The starting design is a helical minibinder of 72 residues that lays its second and third helices, and the loop between them, against a bacterial group II intron maturase-specific domain-containing protein.

Target sequence: MYWSHEAFQDFRHRLRELTGRSWGVSMAYRIRKLNEYIRGWIQYFGLSEYYRPLPELDAWLRQRLRMCFWKQWRYVRTKVRELLKLGTAKKTAILTALSRKGPWHLSRTLATQTGMTNQWLAESLGLVSIRALWIALHYPT

Starting binder: NELKKILEKTLEMLKEDKEDKRMKGMNYLMEEVHDMDDVDGIFEVEDFIMKALKMENYEDIIVELEKLIEKI

Predicted structure:
């Protein structure tokens, strides 16, 4: 049993909307609404045995959130301070914060991924993993 | 159609003869797409981007982009 192409595309659209720049909410609120939506979607469609696109969707979602942080940090000093708090080396944090590249590019840099790690997103910010929720549904303890 | 204009500019950038211009065109497309609100066709473009990043043949990327522009 598989979810339909339309159901999966609707899921992608909603996740994109919840990580869009035009929605002016705190990151904590955004992540709470993401978690609510993802849990509900997996509860309804997650009995599908097809899971292969979920790891890529998780990665895409994390990059969208990293992009949101880069856009929220308006000043170079804020970018440096936040990266330093997350453990990014000072030289790397400064060079990345001074970059003229766009937020999507910055979200993919080593500096960003070693600061805004998958572990930090999950454990400190509470972001759920779509794949992990699918696994939990199919392999309950 | 804002998405179509972004795709057409990307195509213009990709048709330049230099390798760094191709990377600049793909970076432009990625930044514009991820800055957009949700519109019809957006995931066809995101799916194209994922495919194009795996392609080694510059001319094949242009052909696929031209097809996408006609579809949008």

All structures and outcomes described here are computed predictions, not experimental measurements.

On binder helix 2, M30, E31 and H34 gather around target W104. In the loop, binder D35 forms salt bridges with target R21 and K71. Helix 3 sets F43 among target R12, H13, R16 and W60, while binder E46 and D47 pair with target R16 and R12, respectively. Each trial alters the reference, meaning the best design so far, and is judged against it.

## Trial 1: F43N

Binder F43 rests against target R12, H13, R16 and W60. Replacing it with asparagine is predicted to be deleterious. Of these partners only H13 remains, and the binder shifts. New polar contacts elsewhere apparently cannot make up for the broad surface of the ring, and the change is dropped.

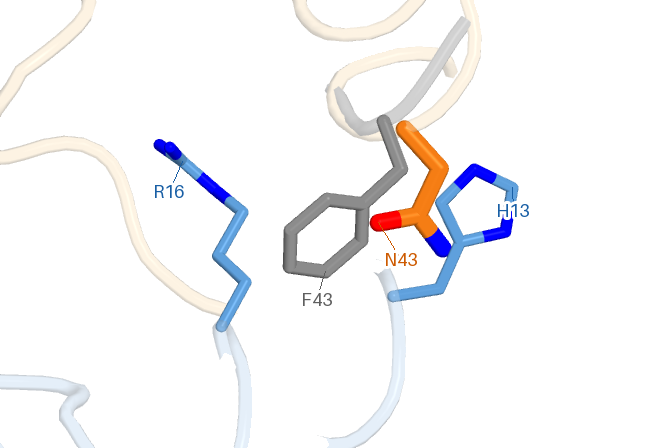
F43N near target H13 and R16, with the old binder overlaid on the new pose, the old side chain gray, the new one orange and target residues blue. In every panel, a dashed line is a polar contact in that particular model; the description keeps to bonds found in a majority of the models.

## Trial 2: I42V

Binder I42, on helix 3, leans on target R16. Shortening it to valine is computed to be neutral, so the reference stands. Valine still reaches R16, suggesting that the extra carbon contributes little.

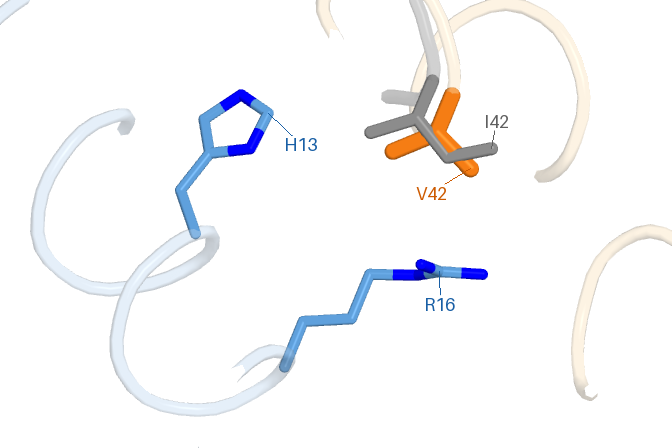
I42V beside target H13 and R16.

## Trial 3: D47M

Binder D47, on helix 3, forms a salt bridge with target R12. Methionine here is predicted to be strongly beneficial, and this design becomes the reference.

M47 lies against target W60, and the pose shifts. On helix 2, binder M23 and M26 now reach target W104, while binder E31 loses its contacts with that residue. A flexible nonpolar chain suits a tryptophan ring, but the gain may owe as much to the reseating of the binder as to the local contact.

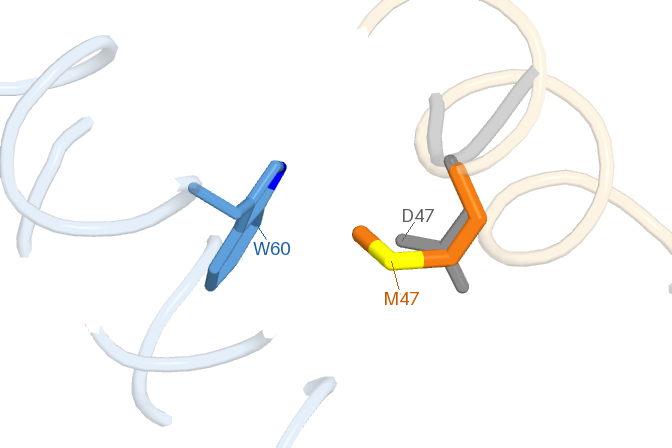
D47M beside target W60, with the old binder overlaid on the new pose.

## Trial 4: E46D

In the new pose, binder E46 on helix 3 pairs with target R16 and R64 and hydrogen-bonds to W60. The shorter aspartate is expected neither to help nor to hurt, and is not adopted. It loses the R64 bridge but keeps the bonds to R16 and W60, which appear to be sufficient.

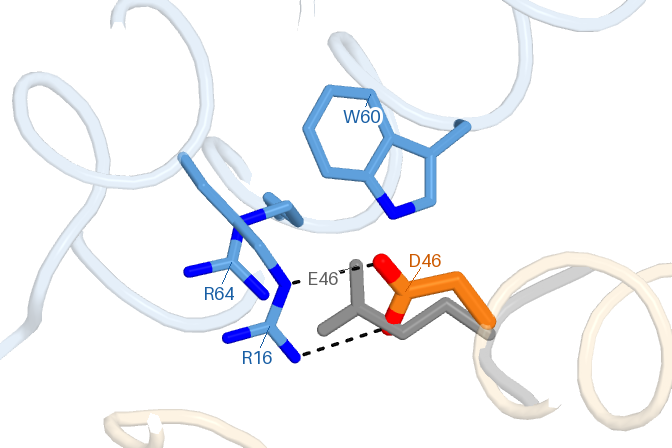
E46D among target R16, W60 and R64.

## Trial 5: N27D

Binder N27, on helix 2, hydrogen-bonds to the backbone of target K101 and W104 and touches G102 and P103. The prediction for aspartate is neutral, and N27 stays. Of those contacts only the K101 bond disappears, probably because a carboxylate cannot donate a hydrogen bond as an amide can.

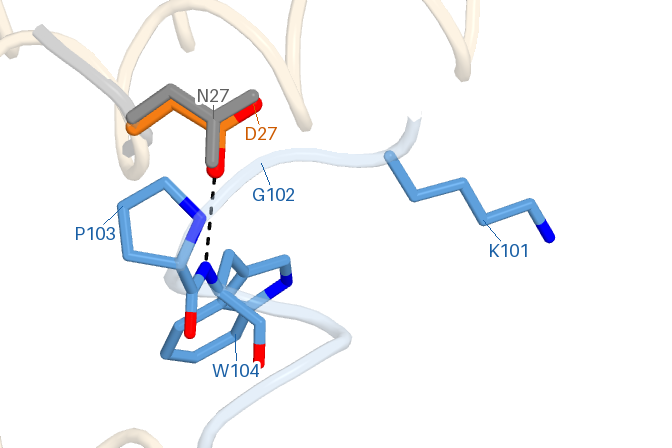
N27D alongside target K101, G102, P103 and W104.

## Trial 6: D38P

From the loop, binder D38 hydrogen-bonds to target H13 and forms a salt bridge with R16. Proline is computed to make no appreciable difference, leaving the reference as it is. It touches H13 but makes neither polar bond. Such bonds may be worth little where water can compete for them.

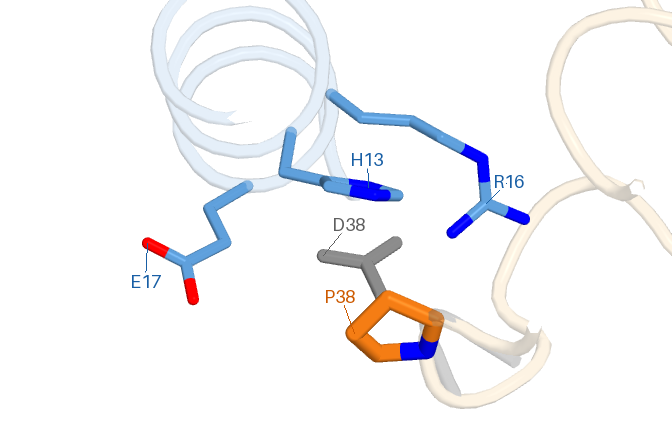
D38P near target H13, R16 and E17.

## Trial 7: D38Y

The same binder aspartate, partner of target H13 and R16, now becomes tyrosine. This change is also predicted to be neutral and is set aside. Like proline, tyrosine simply rests on H13, so the position seems tolerant of very different shapes.

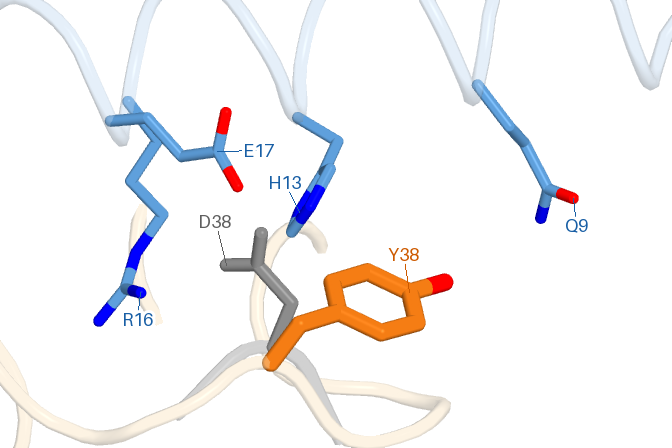
D38Y with target Q9, H13, R16 and E17.

## Trial 8: F43D

Aspartate replaces binder F43, whose ring lies among target R12, H13, R16 and W60. The change is expected to hurt severely and is rejected. The binder can no longer be placed reliably, so no new contacts can be described. Together with F43N, this suggests that the site needs a large nonpolar surface, despite the positive charges around it.

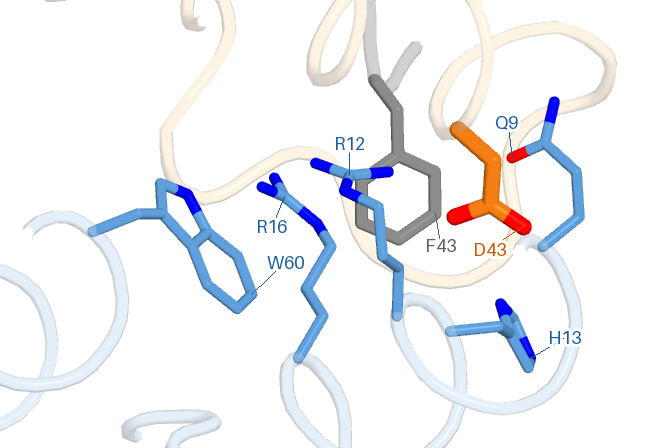
F43D with target Q9, R12, H13, R16 and W60.

## Trial 9: L53M

Binder L53, on helix 3, touches target W104 and S107, and its backbone hydrogen-bonds to R108. Methionine is computed to be neutral, and leucine stays. The new side chain touches all three, but the backbone bonds from binder positions 53 and 55 to target R108 are lost, perhaps an even trade.

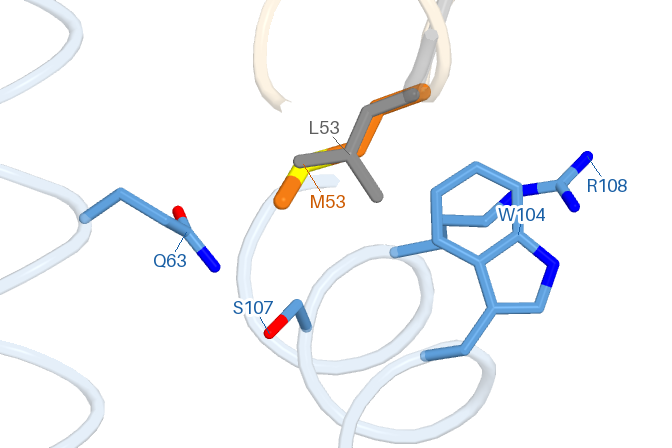
L53M among target Q63, W104, S107 and R108.

## Trial 10: E31D

On helix 2, binder E31 pairs with target R21 and lies against P103. Shortening it to aspartate has a neutral predicted effect, and the reference is unchanged. Both contacts survive, so either acid seems long enough.

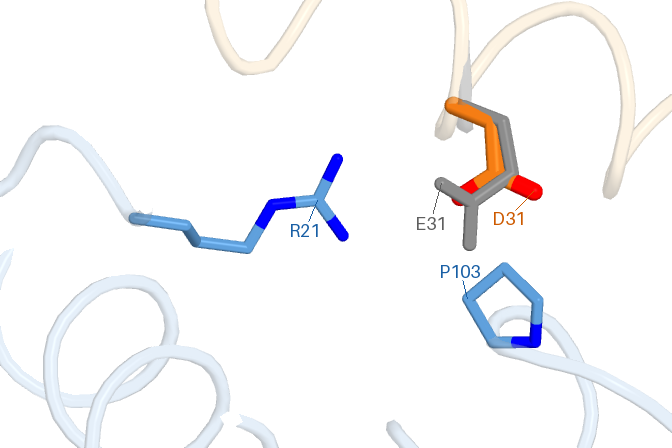
E31D beside target R21 and P103.

## Trial 11: E46Y

Tyrosine takes the place of binder E46, which links target R16, R64 and W60. The change is computed to be unfavorable and is discarded. The ring meets W60, but both salt bridges and the hydrogen bond vanish, as do some contacts of binder helix 2. Aromatic bulk is probably a poor substitute for a negative charge between arginines.

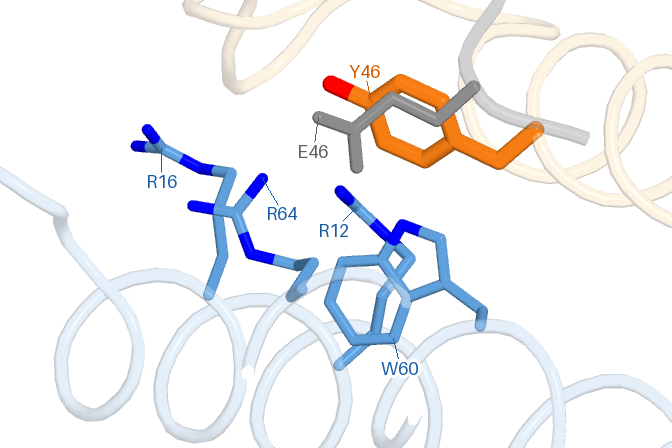
E46Y among target R12, R16, W60 and R64.

## Trial 12: M23L

Binder M23, on helix 2, touches target K101 and W104. Leucine is expected to do about as well, and is not carried forward. It keeps only the W104 contact, which suggests that touching K101 adds little.

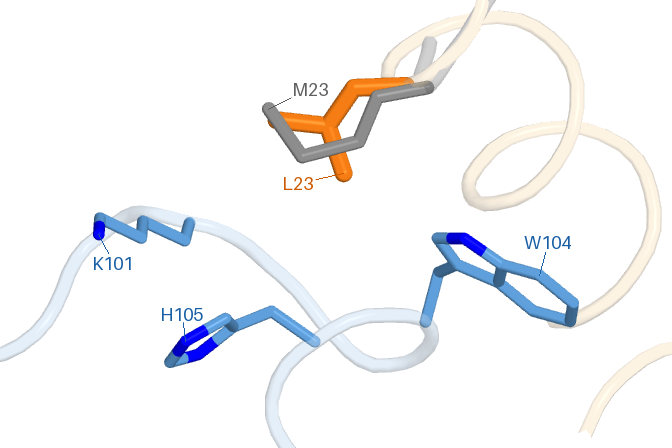
M23L near target K101, W104 and H105.

## Trial 13: I42A

Binder I42, which rests on target R16, is cut back to alanine. The result is predicted to be neutral, so isoleucine remains. Alanine only grazes R16, and some helix 2 contacts are lost. New contacts may compensate, as binder V39 meets target H13 and binder D40 hydrogen-bonds to target Q9 and H13.

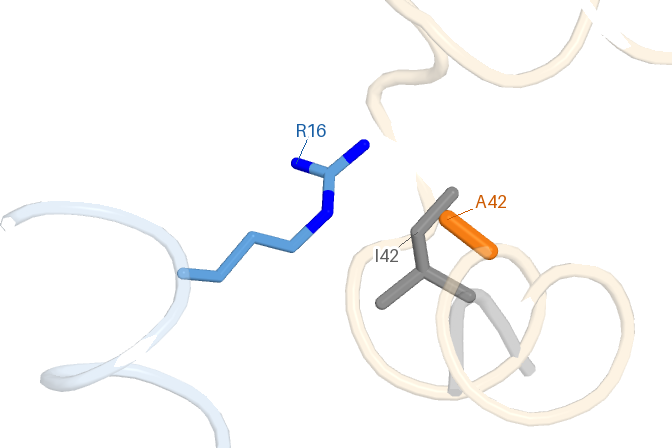
I42A beside target R16.

## Trial 14: M47I

Binder M47, lying against target W60, becomes isoleucine. This is predicted to be deleterious, and methionine is retained. Isoleucine touches target E56 instead of W60. Nonpolar character alone thus seems insufficient, and the longer, unbranched methionine probably reaches the ring in a way that neither isoleucine nor aspartate can.

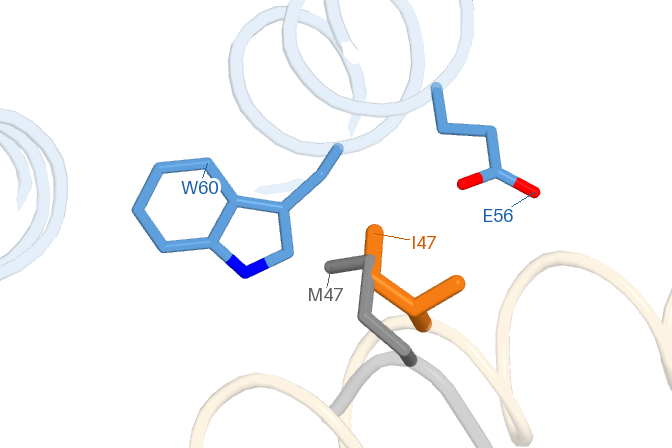
M47I with target E56 and W60.

## Trial 15: H34F

At the end of helix 2, binder H34 lies against target R21 and R64, hydrogen-bonds to R21, and bonds through its backbone to R16 and R64. Phenylalanine is computed to be favorable, and it joins M47 in the new reference.

The R21 hydrogen bond goes, but the other contacts persist and the ring also reaches target M67. A larger, less polar ring likely fits better among a methionine and the hydrocarbon stems of arginines.

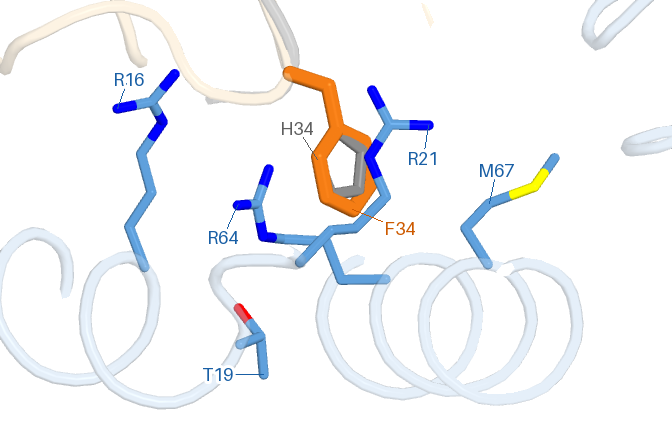
H34F among target R16, T19, R21, R64 and M67.

## Trial 16: E46L

Binder E46, still bonded to target R16, R64 and W60, is changed to leucine. The change is expected to hurt and is not kept. Leucine retains only a nonpolar contact with W60, and binder D38 and I42 also lose hold of target R16. With aspartate tolerated and tyrosine not, the carboxylate appears to be what matters.

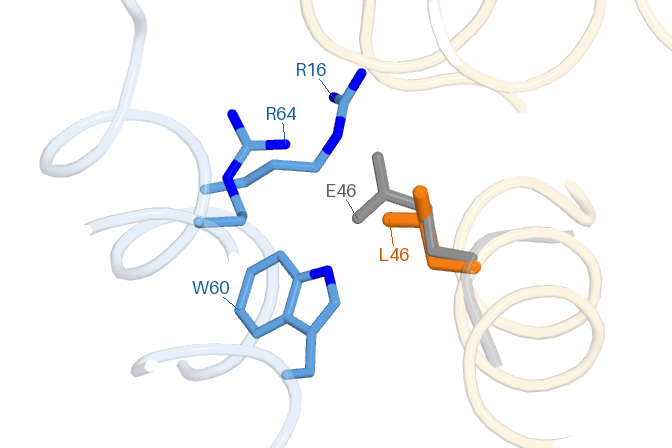
E46L with target R16, W60 and R64.

## Trial 17: M26S

Binder M26, on helix 2, sits against target W104. Serine is computed to be unfavorable, so methionine stays. Although serine still touches W104, binder Y58 and I61 on helix 4 lose their contacts with it. The methionine may therefore support a whole cluster of side chains around this tryptophan.

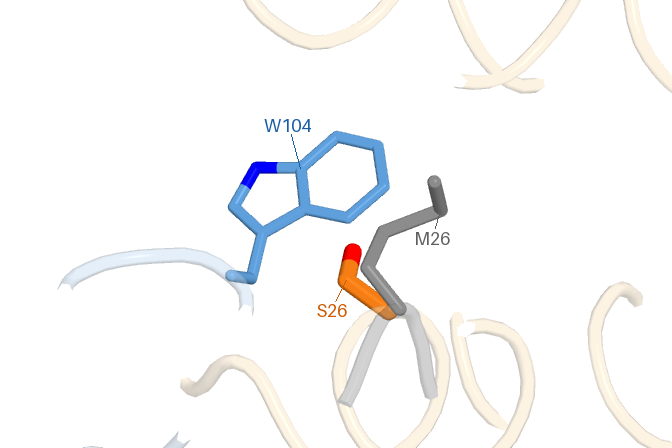
M26S beside target W104.

## Trial 18: M23K

Lysine replaces binder M23, the neighbor of target K101 and W104. The predicted effect is neutral, and the reference holds. Like leucine, lysine keeps only the W104 contact, presumably through the hydrocarbon part of its chain.

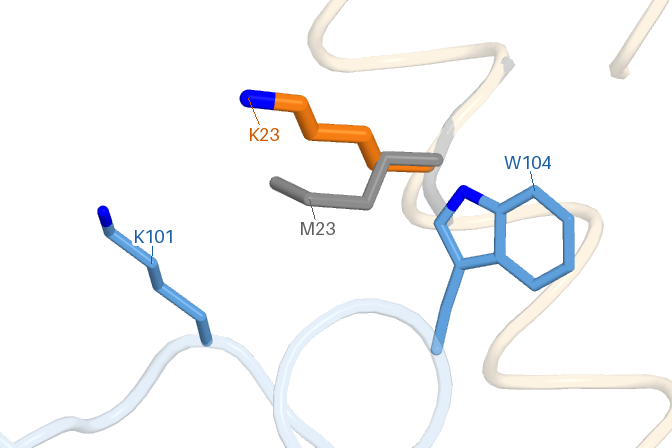
M23K near target K101 and W104.

## What the target asks of a binder

The best design carries D47M/H34F and is predicted to be far better than the start, with a confidently modelled interface.

Final binder: NELKKILEKTLEMLKEDKEDKRMKGMNYLMEEVFDMDDVDGIFEVEMFIMKALKMENYEDIIVELEKLIEKI

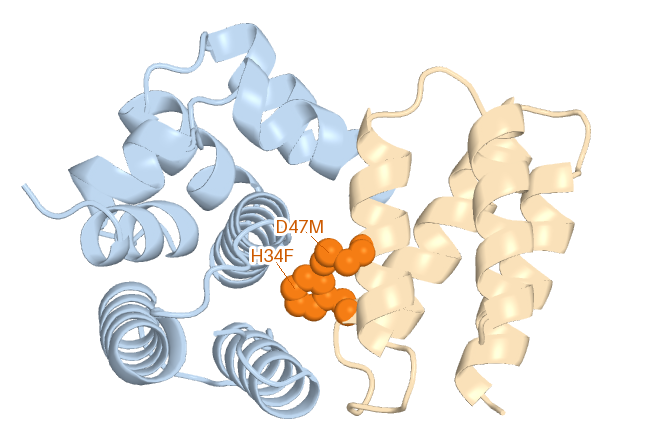
The whole final complex, with the target pale blue, the binder pale orange and the side chains changed by D47M/H34F as orange spheres.

The predictions favor a binder that covers both target W60 and target W104 with nonpolar side chains. Around W60, they favor a large ring at binder position 43 and a long, flexible methionine at 47, with an acid at 46 to pair with target R16 and hydrogen-bond to the tryptophan. Around W104, they favor the bulk of binder M26, set among binder M30, L53, Y58 and I61. At binder position 34, phenylalanine is preferred to histidine against target R21, R64 and M67.

Binder positions 23, 27, 31, 38, 42 and 53 tolerate the changes tried without a predicted gain, although only conservative ones are tested at 27, 31 and 53. The choices to avoid, by these predictions, are a small polar residue at 43 or 26, an uncharged bulky one at 46, and aspartate or isoleucine at 47. Although the site is rich in arginine, the modelled interface rewards negative charge selectively, most clearly at binder position 46, and its gains come from nonpolar side chains of the right reach and shape.